An antibody Fv against a ThiS family protein

The starting design paired heavy and light variable domains against a ThiS family protein from Planctomycetaceae.

Target: MSTAIRVHIPASLRKLTDGISDVEVDAATVREVVIELDRRFPRIGDRLIEDDRLKQGVAVAVNSRLCATGLATPVPPGAEVQFVPALAGG

Starting design: VH: QVQLVQSGGGVVQPRRSLRLSCAASGFTFSDYNMHWVRQAPGKGLEWVAVIEDDGSEKYYADSVKGRFTVSRDNSKNTLYLQMNSLRAEDTSVYYCARDLTPSADSPLKNHGFGTWGQGTLVTVSS VL: QPVLTQPPSASGSPGQRVTISCSGSSSNIGADEVNWYQQLPGTAPKLLIYSEFVRLSGVPDRFSGSKSGTSASLAISGLQSEDEAVYYCAALDDSLGEVQVFGGGTKLTVL

Predicted starting complex, target first:
């Protein structure tokens, strides 16, 4: 039984993960996902967070659905999480 | 809302020229690389050209190099494709498309095409 | 000859699940993210799924993307007649620079 969060690493960040595309972390929010990623892959958090928010131009998807609530977004057990370019509204 | 509205297509004879226009609205045009993609009748999509946000760099598919020139006027929010020495195989619907992500130092990039123009038919026929 | 290979056609009955494959190489799908486009008859293509798995706003949950190694797939469950379209996969190819290469397209027919 897997309750770990599967994180899909964006291709543009795989230089920081030595080419690893998928990792599992224990987390309950997107913020915690980023904290755990940064612990494992130094400086990856700098590409995702700025001023205590997701960096401008970064969006998060949980189970393939884009989420509006950013770092506070709950991540259910066993969920898949992906950081992707934000879609411009304009 | 983000829009790309195209104009300038038509029927032309071989070896003639035609210029396509693509007018942008609803976004900061000068932040984005812009592309042309074409589709011959009954065929798949073929990338044609890209122009960088400030117009400084341009790249072309081998099939159009030396004959087509992409350009942009950021003051008019308009993308152009100048098509010279047209051939029958250039007959296609031509789409302008915006790169999904801004060209500036974005933390994440995806070079997909999130916004497309409506398409402009160019028919090269004798 | 497209760099990415898709079957030229696929079909299914209403309510069924259909899968459209996209085969590439280590220089494209193996290294870069896959996007999927839907082209309804007589219209411009539209981006359906980007960065392999993420549905654009307004795309139903019955559309899903997947990737394994150098191959990707688009799955459509609960097939409906309005799903009849041509579907294209696309990815960057490192050997061709930072330009998206397209698959040849798969014409989906709903029976």
């Amino acid at each position: 039984m897997s309750t770990a969060i599967r994180v899909h690493i964006p291709a543009s960040l795989r230089k920081l993960t030595d080419g690893i595309s998928d990792v599992e972390v224990d987390a309950a929010t997107v913020r915690e996902v980023v904290i755990e990623l940064d612990r494992r892959f130094p400086r990856i958090g700098d590409r995702l967070i700025e001023d205590d928010r997701l960096k401008q131009g970064v969006a998060v998807a949980v189970n393939s659905r884009l989420c509006a609530t950013g770092l506070a977004t709950p991540v259910p057990p066993g969920a898949e999480v992906q950081f992707v370019p934000a879609l411009a509204g304009g | 809302q983000v829009q790309l509205v195209q104009s300038g297509g038509g029927v032309v004879q071989p070896r003639r020229s035609l210029r396509l226009s693509c007018a942008a609205s609803g976004f900061t045009f000068s932040d984005y690389n812009m592309h042309w993609v074409r589709q011959a009748p009954g065929k798949g999509l073929e990338w044609v050209a890209v122009i960088e946000d400030d117009g400084s760099e341009k790249y072309y598919a081998d099939s159009v190099k030396g004959r087509f020139t992409v350009s942009r006027d950021n003051s008019k929010n308009t993308l152009y494709l100048q098509m010279n020495s047209l051939r029958a195989e250039d007959t296609s619907v031509y789409y302008c498309a915006r790169d999904l992500t801004p060209s500036a130092d974005s933390p994440l990039k995806n070079h997909g095409f999130g916004t497309w123009g409506q398409g402009t038919l160019v028919t090269v026929s004798s | 000859q497209p760099v990415l290979t898709q079957p030229p056609s696929a079909s299914g009955s209403p309510g069924q699940r259909v899968t459209i494959s996209c085969s590439g190489s280590s220089s494209n799908i193996g290294a870069d993210e896959v996007n999927w486009y839907q082209q309804l008859p007589g219209t411009a293509p539209k981006l359906l799924i980007y960065s392999e798995f993420v549905r654009l706003s307004g795309v139903p949950d019955r559309f899903s993307g997947s990737k394994s190694g150098t191959s990707a797939s688009l799955a459509i469950s609960g097939l409906q007649s309005e799903d009849e379209a041509v579907y294209y996969c696309a990815a960057l190819d490192d050997s061709l620079g930072e330009v998206q290469v397209f698959g040849g397209g798969t014409k989906l027919t709903v029976l």

Numbering runs sequentially along each chain; antibody residues are marked heavy or light, and all others are the target's. Structures and outcomes were computed, so experiments might show different binding effects.

Heavy CDR3 set heavy Leu108 against a hydrophobic patch of Pro10, Leu13, Val58, Phe83, Val84 and Pro85. Light CDR2 lay along His8, Ala61, Ser64, Leu66 and Gln82, and light Asp61 formed a salt bridge with Arg65. Each round altered the parent sequence, the best design up to then.

1. The first swaps were heavy Arg98Gly and light Tyr50Met. The arginine had grazed Ala88; the tyrosine had packed against Val84 and Leu87 and hydrogen-bonded to the Pro85 backbone. The variant was predicted to bind better and became the parent sequence. Glycine made no steady contact, while methionine lost the hydrogen bond but added Leu66. A flexible nonpolar chain may have suited this hydrophobic surface, though neither swap was tested alone.

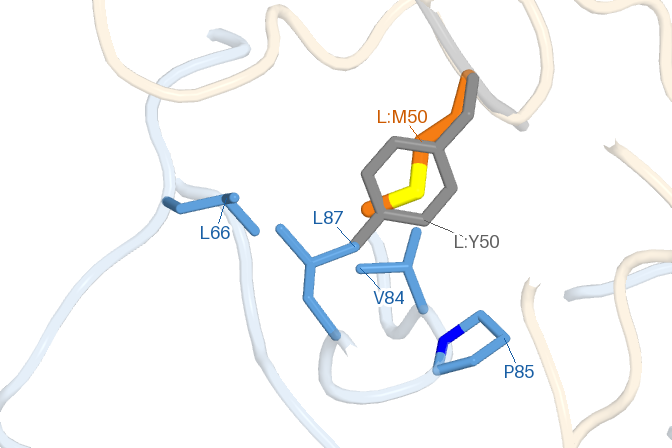
Light Tyr50Met beside Leu66, Val84, Pro85 and Leu87, with the old side chain gray, the new one orange and target residues blue. In every panel, a dashed line is a polar contact in that particular model; the text follows the consensus of the predictions, so the two can differ.

2. Heavy Tyr32Met, Leu100Tyr and Leu108Ile changed residues resting on Ala88, Leu87 and the hydrophobic patch, respectively. This combination was predicted to bind worse. Methionine kept Ala88, and the new tyrosine spread further and hydrogen-bonded to Gln56, but isoleucine lost Leu13 and Val58. Heavy Pro107 also left Lys55, so the loop may have seated less well.

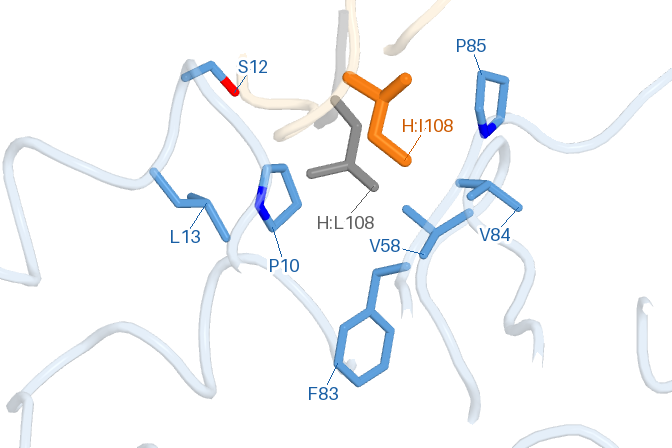
Heavy Leu108Ile among Pro10, Leu13, Val58, Phe83, Val84 and Pro85.

3. Heavy Leu100Tyr was tried with light Ala31Leu and Met50Leu. The old residues had, in order, touched Leu87, brushed Ala11 and Arg14, and packed against Leu66, Val84 and Leu87. The resulting design was predicted to bind better, and all three swaps were kept. Tyrosine lay along Pro85, Ala86 and Leu87 and hydrogen-bonded to the Pro85 backbone. That broader coverage plausibly helped, since light Leu31 stayed peripheral and light Leu50 retained only Val84.

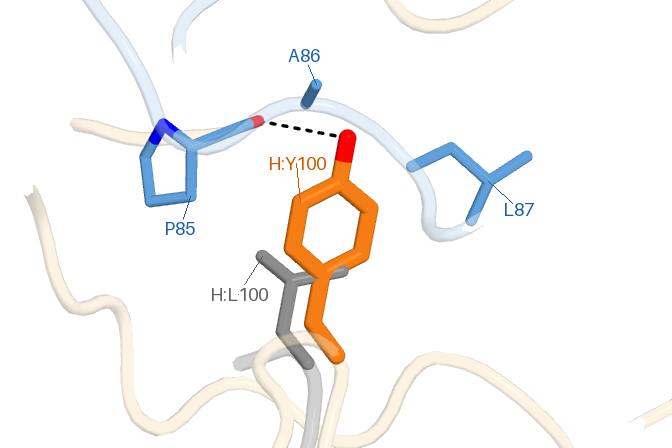
Heavy Leu100Tyr with Pro85, Ala86 and Leu87.

4. This round combined heavy Pro107Val and Leu108Ile with light Leu92Glu. Proline had touched Lys55 and Val58, with a backbone hydrogen bond to Arg47; heavy Leu108 had filled the patch, and light Leu92 had no steady contact. Predicted binding was worse. Valine's backbone bonded to Ser12 instead, isoleucine lost Leu13, and heavy Tyr100 lost its hydrogen bond. Removing proline's rigid ring may have shifted the loop.

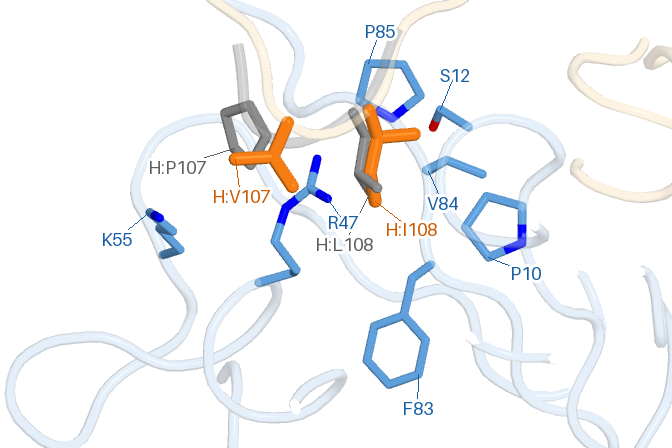
Heavy Leu108Ile and Pro107Val near Pro10, Ser12, Arg47, Lys55 and Phe83.

5. Heavy Tyr32Glu and Asn110Lys put charges where the old residues had skimmed Ala88 and rested on Pro85. The pair was predicted to bind far worse. The new side chains packed against those same residues, but heavy Tyr100 let go of Pro85. Neither charge found a salt bridge, probably a costly arrangement on a nonpolar surface.

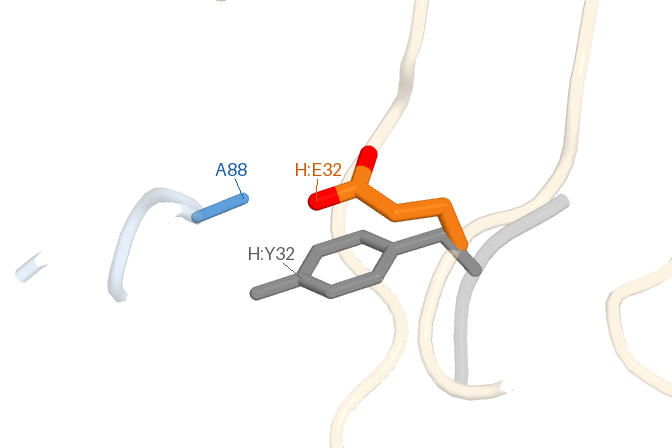
Heavy Tyr32Glu near Ala88, with the old binder laid onto the new pose.

6. Heavy Tyr100Trp replaced the ring lying along Pro85 to Leu87, and heavy Pro102Val replaced a residue without steady contact. Binding was predicted to be far worse. Tryptophan touched only Ala88, giving up the Pro85 hydrogen bond, and valine remained unengaged. The larger ring apparently did not fit, although losing proline could also have loosened the loop.

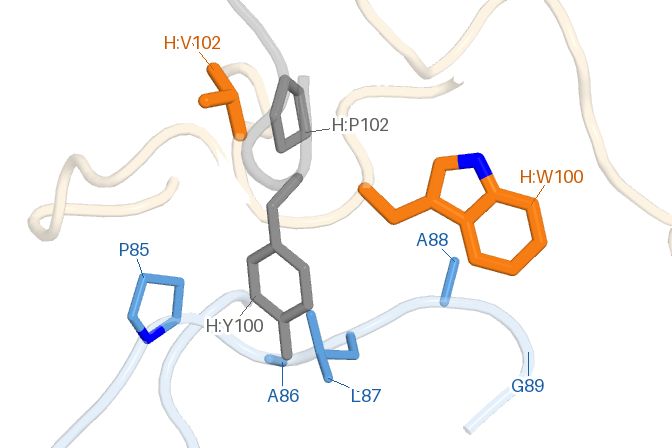
Heavy Tyr100Trp and Pro102Val with the stretch from Pro85 to Gly89.

7. Heavy Tyr32Ser and Lys109Ala accompanied light Ser51Val. Tyrosine had barely reached Ala88, and lysine Ser12 and Pro85, while serine had a backbone hydrogen bond with Gln82. This variant, too, was predicted to bind far worse. The heavy replacements stayed marginal, valine traded the Gln82 bond for packing against Val84, and heavy Tyr100 lost Pro85. Added bulk at light position 51 may have disturbed the fit.

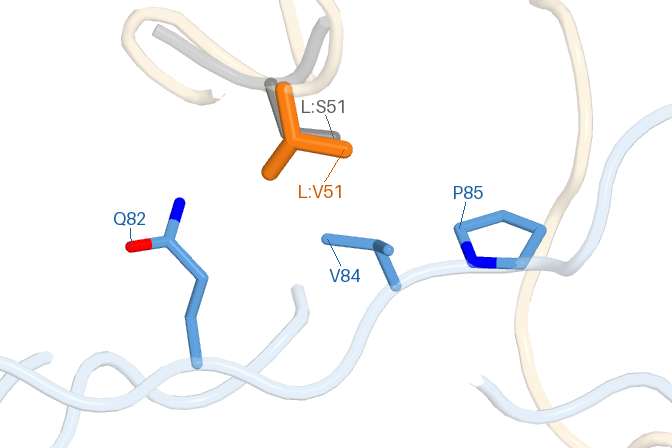
Light Ser51Val beside Gln82, Val84 and Pro85.

8. Next came light Asp32Thr, Ser51Met and Arg55His. Aspartate had grazed Ala11, serine had bonded to Gln82, and arginine had hydrogen-bonded to the Asn63 and Ser64 backbones, close to the like-charged Arg65. Together they were predicted to bind far worse. Threonine stayed marginal, methionine kept Gln82 and added Val84 and Pro85, and histidine exchanged Asn63 for Arg65. Heavy Pro107 and Asn110 lost contacts, suggesting that the light-chain gains displaced the heavy loop.

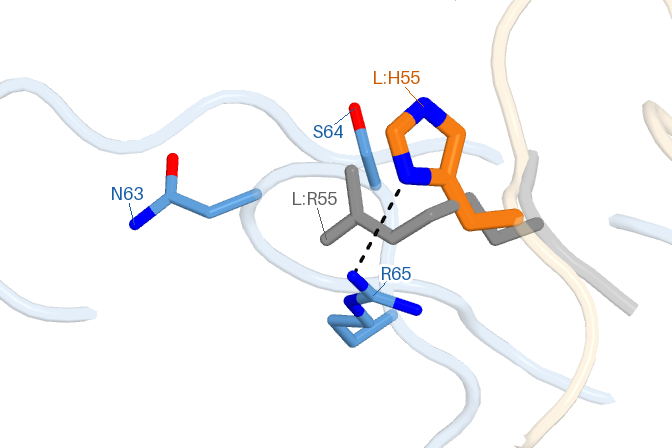
Light Arg55His with Asn63, Ser64 and Arg65.

9. Heavy Gly98Arg and Leu108Ile were joined by light Glu52Asp. Of the old residues, only leucine had steady contacts, across the hydrophobic patch. The design was predicted to bind better and became the parent sequence. The restored arginine hydrogen-bonded to the Ala88 backbone, isoleucine held the whole patch, and aspartate made no steady contact. Light Glu33 gained a salt bridge with Arg14. The new polar links offered a plausible, though untested, explanation.

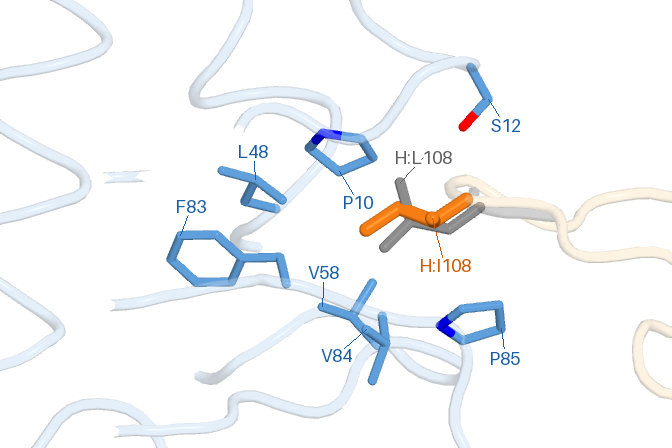
Heavy Leu108Ile among Pro10, Val58, Phe83, Val84 and Pro85.

10. Heavy Tyr100Leu and Pro107Leu replaced residues packed against Pro85 and Leu87, and against Lys55 and Val58, respectively. The prediction was for far worse binding. Heavy Leu100 reached only Leu87, while heavy Leu107 left Val58 for Arg47 and a backbone bond to Ser12. Both lost ring coverage and lost loop rigidity could have contributed.

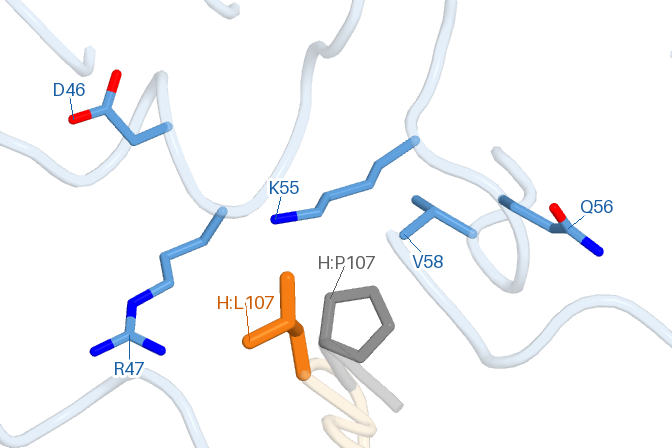
Heavy Pro107Leu near Arg47, Lys55, Gln56 and Val58.

11. Heavy Ile108Leu and Asn110Asp altered the residue in the patch and a neighbor on Pro85. The variant was predicted to bind worse. Both replacements kept their contacts, though heavy Lys109 lost its backbone hydrogen bond with Ser12. The contacts explained little; an unpaired charge beside Pro85 may again have been unfavorable.

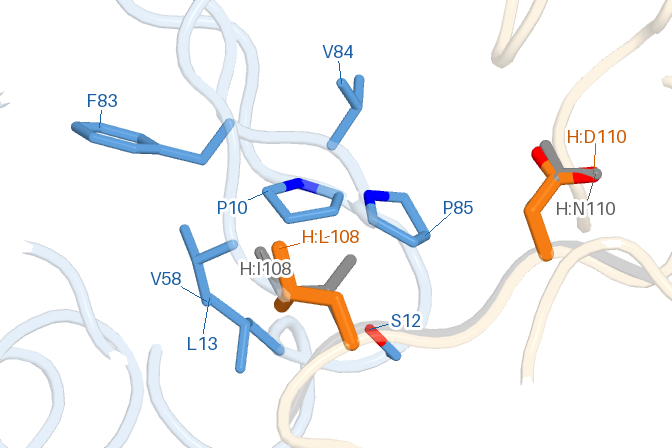
Heavy Ile108Leu and Asn110Asp with Pro10, Ser12, Val58, Phe83 and Pro85.

12. Heavy Arg98Gly and Ile108Leu were combined with light Arg55Gln. The old residues had engaged Ala88, the patch, and Asn63 and Ser64, respectively. Modelled binding was worse. Leucine covered the patch, but glycine lost Ala88, glutamine kept only the Ser64 backbone bond, and heavy Lys109 again released Ser12. The missing hydrogen bonds probably mattered, including one from heavy Arg98 that it had lacked before round 1.

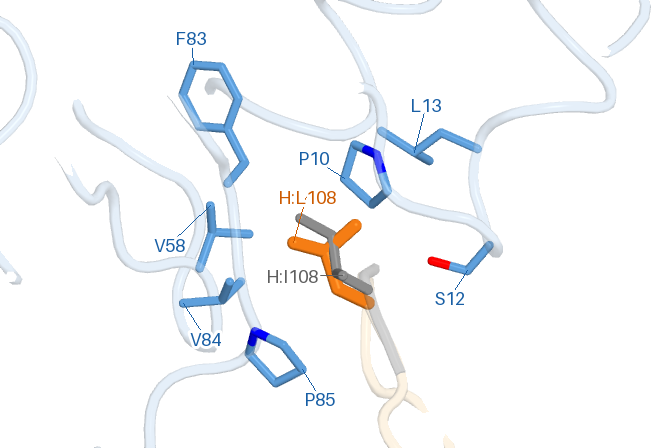
Heavy Ile108Leu among Pro10, Leu13, Val58, Phe83 and Val84.

13. Heavy Phe27Ser and light Phe53Thr removed two rings, the first brushing Gly90, the second packed against His8. These swaps were predicted to bind far worse. Serine had no steady contact; threonine kept the backbone bond to Ser64 and added a hydrogen bond to Gln82, but lost His8. Aromatic packing may have been worth more, or heavy CDR1 may have lost internal support.

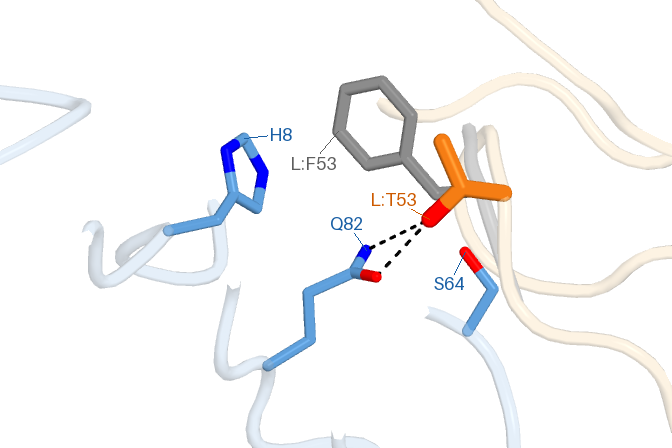
Light Phe53Thr beside His8, Ser64 and Gln82.

14. Heavy Arg98Lys changed the residue bonded to Ala88, and light Leu31Tyr changed one skimming Ala11 and Arg14. The pair was predicted to bind worse. Tyrosine remained peripheral, and lysine made no steady contact. Positive charge alone seemingly could not replace arginine's reach and hydrogen-bonding geometry.

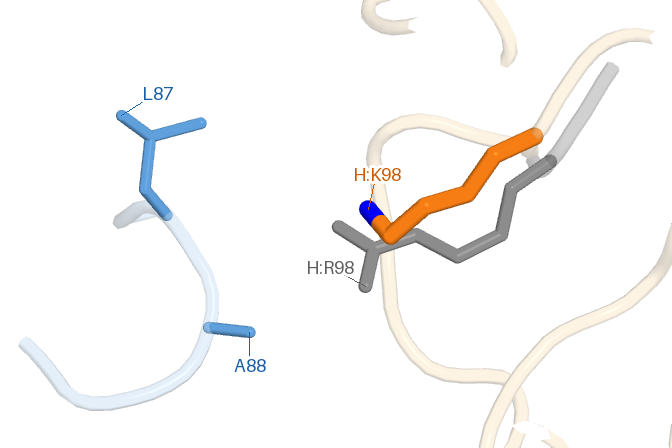
Heavy Arg98Lys near Leu87 and Ala88.

15. Heavy Phe27Tyr, Thr28Asn and Ile108Val replaced, in turn, a residue grazing Gly90, one without steady contact, and the occupant of the patch. Predicted binding was about the same, and the parent sequence stood. Neither CDR1 replacement engaged the target. Valine lost Leu13 and Phe83 but kept the rest, suggesting some tolerance for a smaller branched side chain.

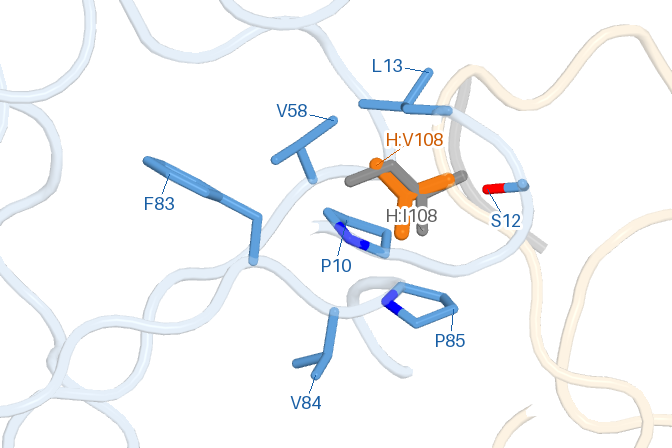
Heavy Ile108Val among Pro10, Leu13, Val58, Phe83, Val84 and Pro85.

The best design came from round 9 and was predicted to bind far better than the start, with a confidently modelled interface. It carried heavy Leu100Tyr and Leu108Ile and light Ala31Leu, Tyr50Leu and Glu52Asp.

Final design: VH: QVQLVQSGGGVVQPRRSLRLSCAASGFTFSDYNMHWVRQAPGKGLEWVAVIEDDGSEKYYADSVKGRFTVSRDNSKNTLYLQMNSLRAEDTSVYYCARDYTPSADSPIKNHGFGTWGQGTLVTVSS VL: QPVLTQPPSASGSPGQRVTISCSGSSSNIGLDEVNWYQQLPGTAPKLLILSDFVRLSGVPDRFSGSKSGTSASLAISGLQSEDEAVYYCAALDDSLGEVQVFGGGTKLTVL

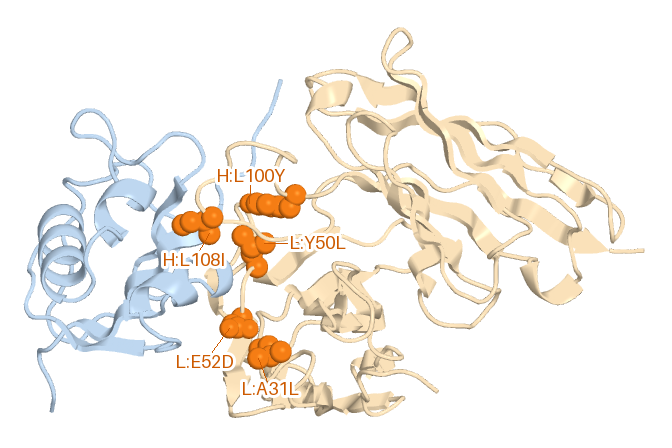
The final complex, with the target pale blue, the binder pale orange and side chains differing from the start as orange spheres.

Because swaps always came in groups, individual preferences remained inferences. The predictions favored a branched hydrophobic residue at heavy 108 for the patch around Val58 and Val84, proline at heavy 107, tyrosine at heavy 100 across Pro85 and Leu87, and arginine at heavy 98 where it could reach the Ala88 backbone. On the light chain, they favored an aliphatic residue at 50 against Val84, a small serine at 51 beside Gln82, phenylalanine at 53 against His8, and arginine at 55 along Asn63 and Ser64. Light Glu33 and Asp61, never varied, paired with Arg14 and Arg65. The predictions argued against charge at heavy 110, replacing heavy Tyr32, tryptophan at heavy 100, bulk at light 51, and new contacts gained at the expense of heavy CDR3's hold on the target.